# Mutating an antibody Fv against a DUF2190 family protein

A phenylalanine in a loop stood out on this DUF2190 family protein, at a site otherwise dominated by small and polar residues. The binder was an antibody Fv, numbered here sequentially along each chain. All structures and binding changes were computed, not measured.

Target: MAKNQKYPENKHIALTADKAYKSGQAVAIGAYRGVALIDAEQGDRVTVWLDGSWEIDVTGALTEGQVVYLGSSGLTATANDTPWGVSNQAKATGTGPAEVAPFGMLAPSAGGSGE

Starting Fv: VH: EVQLVESGGGLVQPGGSLRLSCAASGFEALFWAMNWVRQAPGKGLEWVGEIRFNVKGDTTHYAESVKGRFTISRDDSKNSLYLQMNSLKTEDTAVYYCARLTGDENPNGLYAPVLDPWGQGTTVTVSS VL: DIVMTQTPLSLSVTPGQPASISCKSSQSLLDDDGLTELNWVLQKPGQSPQRLIYEVSNRASGVPDRFSGSGSGTDFTLKISRVEAEDVGVYYCMQTLGLITFGQGTKLEIK

Co-folded model of the target and the binder:
Amino acid sequence: MAKNQKYPENKHIALTADKAYKSGQAVAIGAYRGVALIDAEQGDRVTVWLDGSWEIDVTGALTEGQVVYLGSSGLTATANDTPWGVSNQAKATGTGPAEVAPFGMLAPSAGGSGE
Amino acid sequence: EVQLVESGGGLVQPGGSLRLSCAASGFEALFWAMNWVRQAPGKGLEWVGEIRFNVKGDTTHYAESVKGRFTISRDDSKNSLYLQMNSLKTEDTAVYYCARLTGDENPNGLYAPVLDPWGQGTTVTVSS
Amino acid sequence: DIVMTQTPLSLSVTPGQPASISCKSSQSLLDDDGLTELNWVLQKPGQSPQRLIYEVSNRASGVPDRFSGSGSGTDFTLKISRVEAEDVGVYYCMQTLGLITFGQGTKLEIK
Repeated sequence: MAKNQKYPENKHIALTADKAYKSGQAVAIGAYRGVALIDAEQGDRVTVWLDGSWEIDVTGALTEGQVVYLGSSGLTATANDTPWGVSNQAKATGTGPAEVAPFGMLAPSAGGSGE
Repeated sequence: EVQLVESGGGLVQPGGSLRLSCAASGFEALFWAMNWVRQAPGKGLEWVGEIRFNVKGDTTHYAESVKGRFTISRDDSKNSLYLQMNSLKTEDTAVYYCARLTGDENPNGLYAPVLDPWGQGTTVTVSS
Repeated sequence: DIVMTQTPLSLSVTPGQPASISCKSSQSLLDDDGLTELNWVLQKPGQSPQRLIYEVSNRASGVPDRFSGSGSGTDFTLKISRVEAEDVGVYYCMQTLGLITFGQGTKLEIK
């Protein structure tokens, strides 16, 4: 059994906030994708949940299992450079709640700009 | 920088098969709907099909003109997508491009779909 | 499928003069999120297509401000206020509301 384990599940982690966040907000910091547990200002340590499923507003129609992206105004069904997670449910068009799950940690991008 | 590079074009007889490749760099193709678009000599652009990741299995869609003959797949370990073309016809003669469907943010904070980038294209000639 | 119809199919313009290209769709391109999913794409001679205008009127990065897009519903227009030699190529309208389709293209040439 490995003896260098720091957190058995790595379900949440403290990160330096790159901007202000509200509790329950989708977070993308570097390669991390999760949900802010607490309100934080830029530069603060924010606790980010990296797993689980969450009810968060998403703009756009979704099918079950579709990738959800983080835009400037929140989660969106339309692809951009910030993939965030997947939707556990279908949703009609418009902005409204969906059960979503963050990717947690993404591998760095091959051969280009990393985050 | 983001790039797409197609390869595998060539000359093939009617009824034959050919497989095109599209190598992506600077982004992970898994996260975007990836598309094939073709252009017959002296003609305009024609969409061929798309592949989109879903945790329950990739989804694909095809133009009616190629449905049942063409298949799009993706190899995530190589960050590449493929176009398998079977039962080729002379009207399939074209330059084939791959293109990424991404979103650009509008002034209202909504993301509008756009094809970017495009590859350089690879030429397929179907003739006797 | 959504049919996209461009006019004219060919356009010859004296340098410095304006150009206008029309695109009509067989159905409204307004989606349920309030986006009008109409793009313009330029293919310069010997090059791959490149994005030009997205969502009717927004210029892609690096596109000069002499290019403007307008329209709504089913009727759209691309305008070049003063055509320059570097603007030659084929202009396509493209919709993403359904399965992607393109207009026939408008070839812009300099007189």

In the starting model, heavy Phe31 of CDR-H1 rested against that phenylalanine, target Phe103. CDR-H2 covered target Glu64, Gly65 and Val67, CDR-H3 followed target Gly71 to Asp81, and CDR-L1 reached target Thr93 and Gly94. Each mutant was built on and compared with the baseline, the best design so far.

## 1. Heavy Tyr111Asn

With heavy Tyr111Asn, predicted recognition of the target deteriorated sharply. This CDR-H3 tyrosine had lain against target Gly71, Thr78 and Asn80 and hydrogen-bonded to the backbone of target Ser72. The mutant could not be placed reliably, suggesting that a small amide was no substitute for the broad ring.

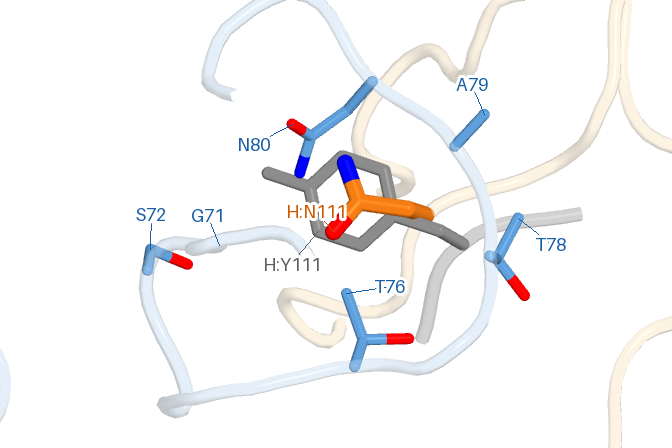
Heavy Tyr111Asn, with the old side chain gray, the new one orange, and target residues including Gly71, Ser72, Thr78 and Asn80 blue. Each close-up shows one of several predicted models, with close polar atoms joined by dashes; the discussion ignores those that don't recur across predictions.

## 2. Heavy Gly109Ser

For heavy Gly109Ser, the computed outcome was strongly negative for binding. The glycine, in CDR-H3, had only grazed target Ser72 and Ser73, and the mutant had no dependable binding geometry. Such faint contacts did not explain so large a loss.

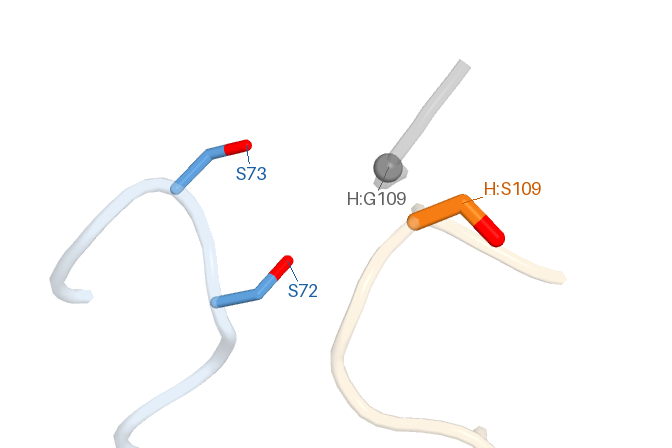
Heavy Gly109Ser beside target Ser72 and Ser73.

## 3. Light Asp33Phe

The light Asp33Phe mutant was predicted to be much the weaker binder. In CDR-L1, the aspartate had hydrogen-bonded to target Thr93 and the backbone of target Gly94. No convincing complex emerged with phenylalanine, probably because it added bulk and could not accept those bonds.

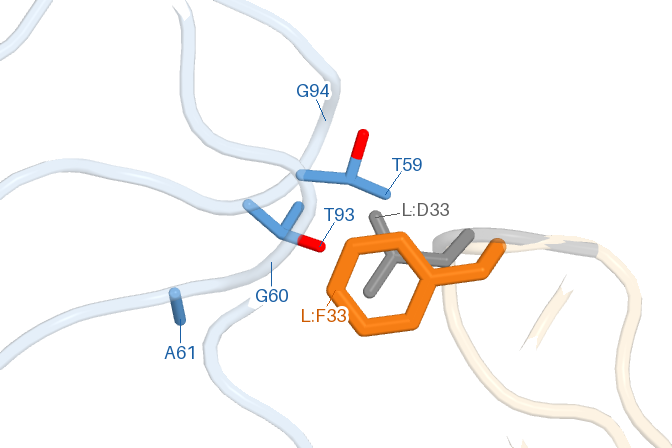
Light Asp33Phe among target Thr59, Gly60, Ala61, Thr93 and Gly94.

## 4. Heavy Gly109Tyr

Heavy Gly109Tyr appeared highly unfavorable to modelled binding. It put a large ring where glycine had skimmed target Ser72 and Ser73, and the antibody's placement became uncertain. Bulk alone seemed a poor explanation, since the much smaller serine had also fared badly.

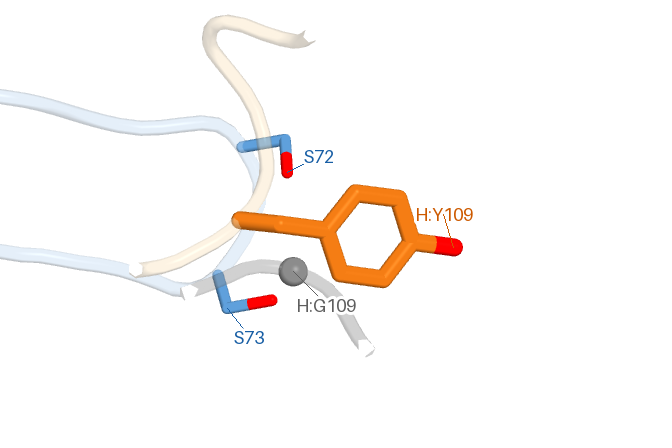
Heavy Gly109Tyr, laid onto the earlier design's pose, near target Ser72 and Ser73.

## 5. Heavy Gly26Tyr

Heavy Gly26Tyr left predicted binding about where it was. The CDR-H1 glycine had brushed target Gly111 and Gly112, whereas tyrosine leaned on the terminal target Glu115 and hydrogen-bonded to its backbone. That glycine-rich tail was probably too mobile to make a useful anchor.

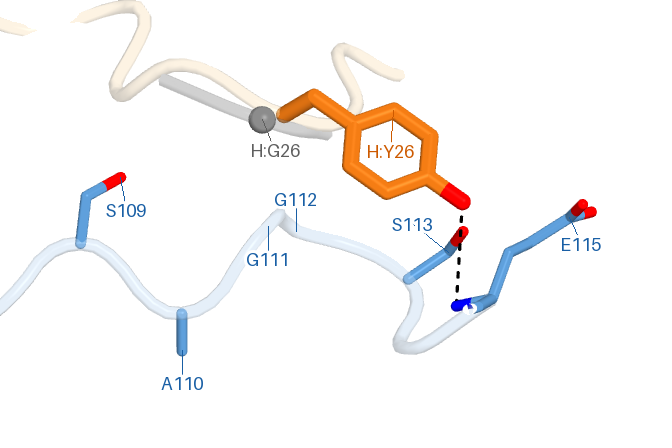
Heavy Gly26Tyr alongside target Ser109 through Ser113 and Glu115.

## 6. Heavy Glu105Ser

The heavy Glu105Ser mutant was predicted to bind less tightly than the baseline. Glutamate had reached from CDR-H3 to hydrogen-bond with target Ser72, while serine kept no lasting contact. Though still polar, it was presumably too short to span the gap.

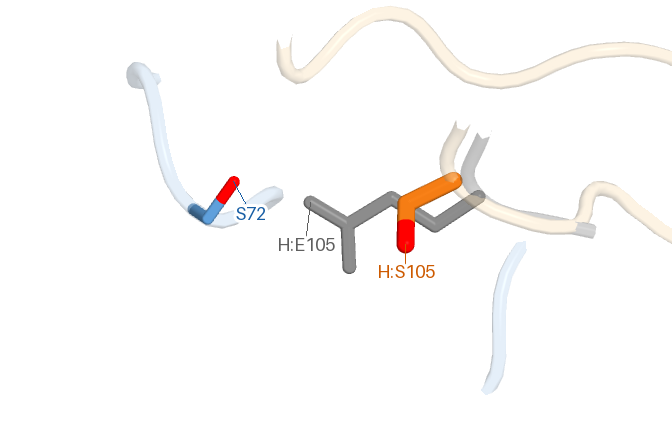
Heavy Glu105Ser with target Ser72.

## 7. Heavy Gly26Phe

With heavy Gly26Phe, modelled recognition continued essentially unaltered. The ring settled against target Gly112, Ser113 and Gly114, on the tail that glycine had scarcely reached. As with tyrosine, extra contact there seemed to buy nothing, and glycine stayed.

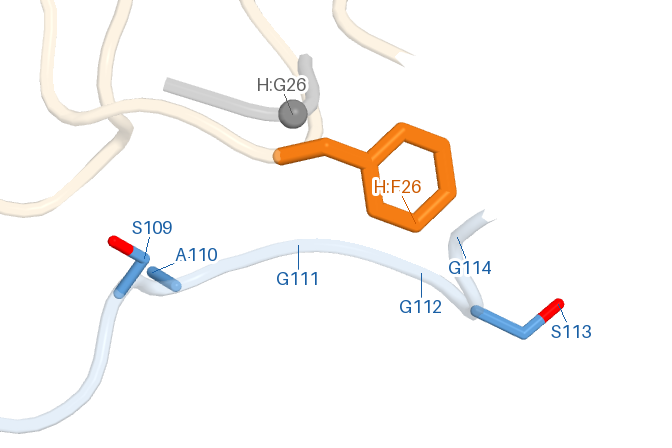
Heavy Gly26Phe alongside target Ser109 through Gly114.

## 8. Heavy Gly109Lys

For heavy Gly109Lys, the computed outcome was roughly flat. Lysine made only glancing contact with target Ser72, where glycine had brushed both it and Ser73. The position therefore did not strictly require glycine, though the contacts left unclear why lysine was tolerated when serine and tyrosine were not. The starting design remained the baseline.

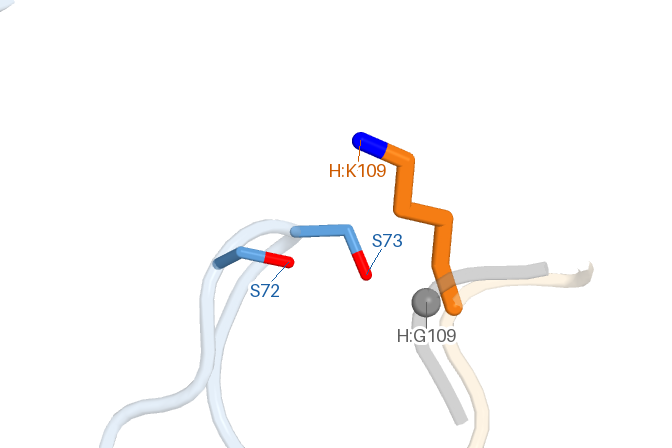
Heavy Gly109Lys near target Ser72 and Ser73.

## 9. Heavy Glu28Pro

The heavy Glu28Pro mutant was the stronger predicted binder and became the baseline. In CDR-H1, glutamate had skimmed target Ala107, Pro108 and Ser109, and proline grazed only the last. Elsewhere, heavy Trp32 lost its packing against target Ala79, and the heavy Tyr111 backbone lost its hydrogen bond to target Thr78. The contacts thus did not explain the gain; proline, which restricts backbone rotation, may have steadied the loop.

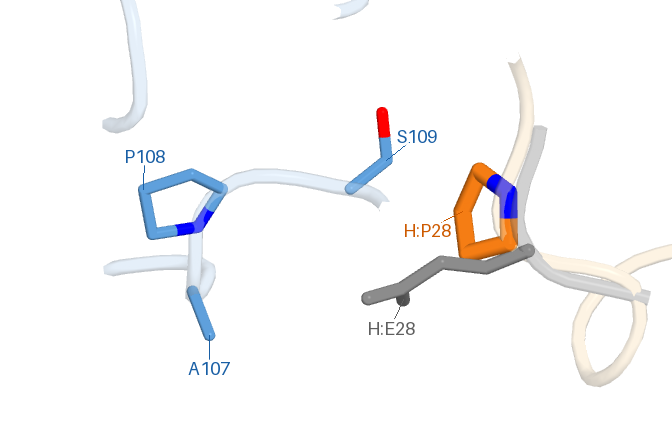
Heavy Glu28Pro beside target Ala107, Pro108 and Ser109.

## 10. Heavy Asn54Gln

Heavy Asn54Gln seemed inconsequential for predicted binding and was not kept. The CDR-H2 asparagine had hydrogen-bonded to the backbone of target Glu64 and sat against target Gly65. The longer glutamine merely brushed that stretch, and packing was also lost between heavy Trp32 and target Asn80 and between heavy Lys56 and target Glu64. Apparently these contacts could loosen at little cost.

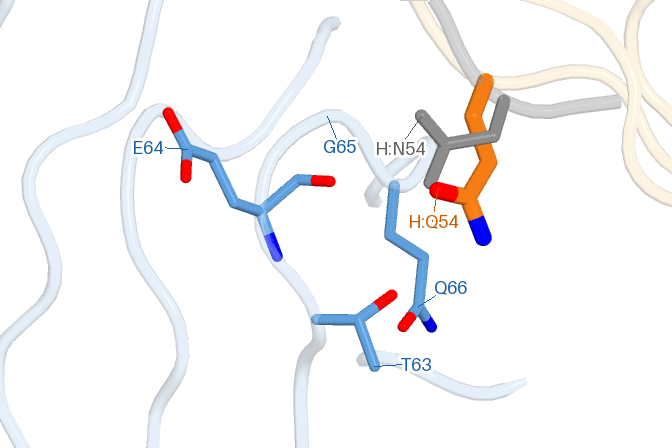
Heavy Asn54Gln with target Thr63, Glu64, Gly65 and Gln66.

## 11. Heavy Ala33Pro

Heavy Ala33Pro shifted computed binding favorably and joined heavy Pro28 in the baseline. Alanine had made no persistent contact, and proline just reached target Ala79. Its CDR-H1 neighbour, heavy Trp32, regained its packing on that same residue, while light Asp33 came against target Thr59. The proline may have helped mainly by positioning the tryptophan.

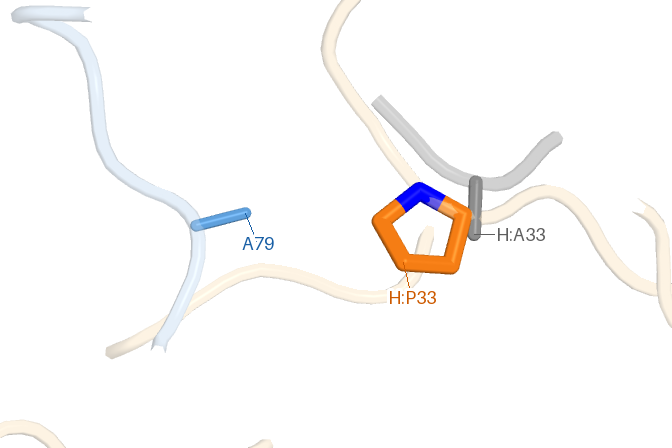
Heavy Ala33Pro near target Ala79.

## 12. Heavy Thr102Ala

The heavy Thr102Ala mutant was predicted to bind about as tightly as the baseline, which stayed unchanged. The CDR-H3 threonine had lightly touched target Ala79 and Asn80; alanine grazed only the former, and light Asp33 gained a hydrogen bond to target Thr95. The lost hydroxyl seemed to have contributed little.

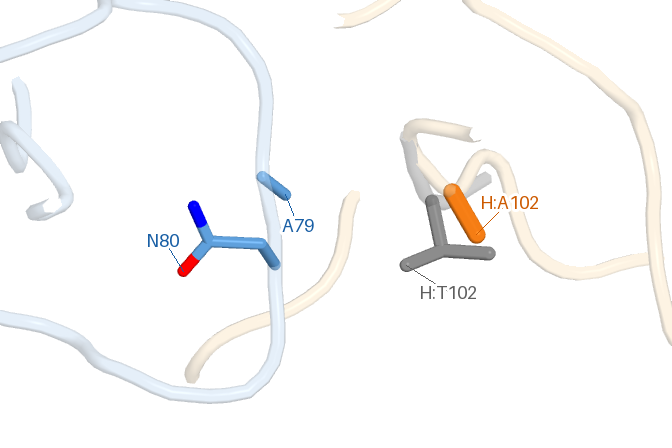
Heavy Thr102Ala beside target Ala79 and Asn80.

## 13. Heavy Gly103Tyr

With heavy Gly103Tyr, predicted recognition deteriorated. This CDR-H3 glycine had formed a main-chain hydrogen bond with the backbone of target Ala79, which tyrosine traded for packing against target Thr78 and Ala79. Heavy Glu105 also lost its bond to target Ser72, and heavy Tyr111 came away from target Gly71 and Asn80. The ring probably wedged apart two closely fitted loops.

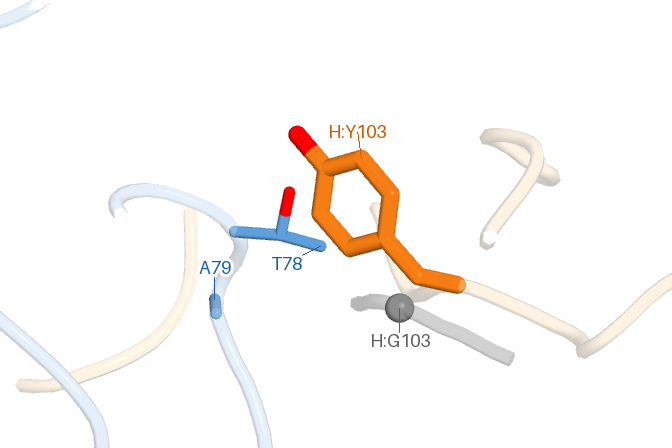
Heavy Gly103Tyr with target Thr78 and Ala79.

## 14. Heavy Pro113Lys

For heavy Pro113Lys, the computed outcome was positive for binding, and the mutation was carried forward. Proline had hardly reached target Thr78, whereas lysine lay against it. The heavy Gly109 backbone gained a hydrogen bond to target Ser73. Light Asp32 and Asp33 gained bonds to target Thr93 and Thr95, respectively, although light Asp33 lost its bond to the target Gly94 backbone. The longer side chain, a freer CDR-H3 backbone, or both may have let the Fv seat better.

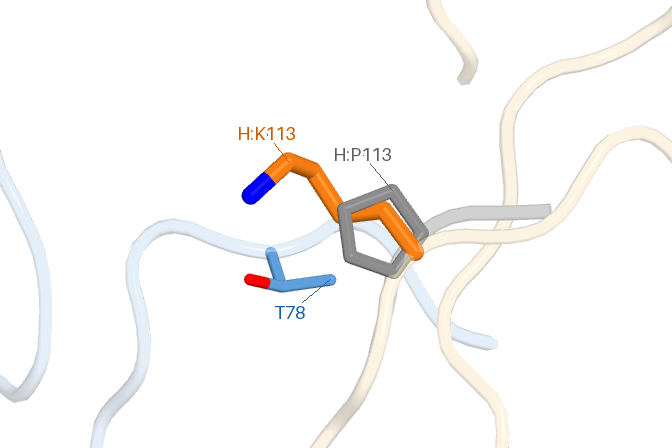
Heavy Pro113Lys beside target Thr78.

## 15. Heavy Leu101Lys

The heavy Leu101Lys mutant was predicted to be neither clearly stronger nor weaker, so leucine stayed. Both residues only skimmed target Ala79, suggesting that this CDR-H3 side chain was peripheral. Heavy Tyr111 recovered its hydrogen bond to the target Ser72 backbone, without evident benefit.

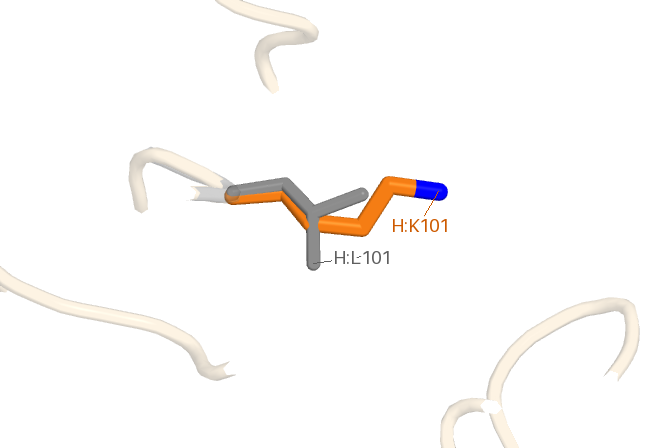
Heavy Leu101Lys, with no target residue close enough to draw.

## 16. Heavy Asp104Glu

Heavy Asp104Glu appeared to matter little to modelled binding and was not adopted. Neither acid held a stable contact with the target from this CDR-H3 position, and the charge was conserved. The heavy Gly109 backbone lost its bond to target Ser73 at no apparent cost.

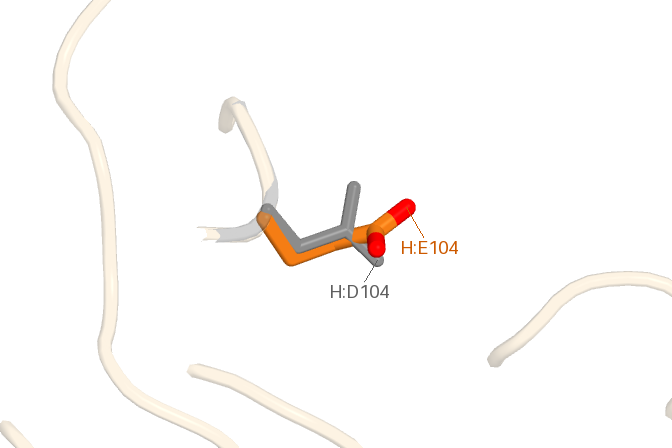
Heavy Asp104Glu, with no target residue within drawing range.

## The final design and what the target favored

The best design carried heavy Glu28Pro/Ala33Pro/Pro113Lys. Its predicted binding was far better than that of the starting Fv, and its interface was modelled with confidence.

Final Fv: VH: EVQLVESGGGLVQPGGSLRLSCAASGFPALFWPMNWVRQAPGKGLEWVGEIRFNVKGDTTHYAESVKGRFTISRDDSKNSLYLQMNSLKTEDTAVYYCARLTGDENPNGLYAKVLDPWGQGTTVTVSS VL: DIVMTQTPLSLSVTPGQPASISCKSSQSLLDDDGLTELNWVLQKPGQSPQRLIYEVSNRASGVPDRFSGSGSGTDFTLKISRVEAEDVGVYYCMQTLGLITFGQGTKLEIK

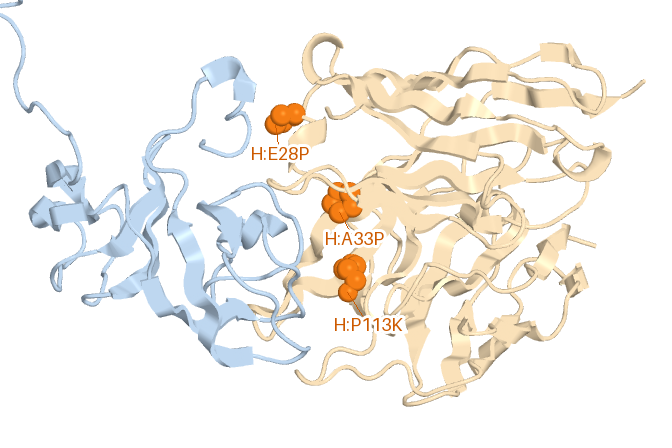
The final complex, with the target pale blue, the binder pale orange, and the heavy Glu28Pro/Ala33Pro/Pro113Lys side chains as orange spheres.

The modelled interface rested on aromatic side chains: heavy Phe31 on target Pro83 and Phe103, heavy Trp32 on target Ala79 to Asp81, heavy Phe53 on target Val67, and heavy Tyr111 on target Gly71, Thr78 and Asn80. Heavy Val55 added backbone pairing with target Gly65, and heavy Lys56 a salt bridge to target Glu64. Of these, only heavy Tyr111 was tested by mutation.

Around that core, the predictions favored glycine at heavy 103 for close backbone approach, glutamate at heavy 105 to reach target Ser72, and aspartate at light 33 among the target's threonines. They also favored prolines at heavy 28 and 33, perhaps for loop shape, and lysine at heavy 113 against target Thr78. Aromatics reaching the target's tail brought no predicted gain. The predictions argued against shortening heavy Tyr111 or Glu105, putting serine or tyrosine at heavy 109, and placing bulky rings at heavy 103 or light 33.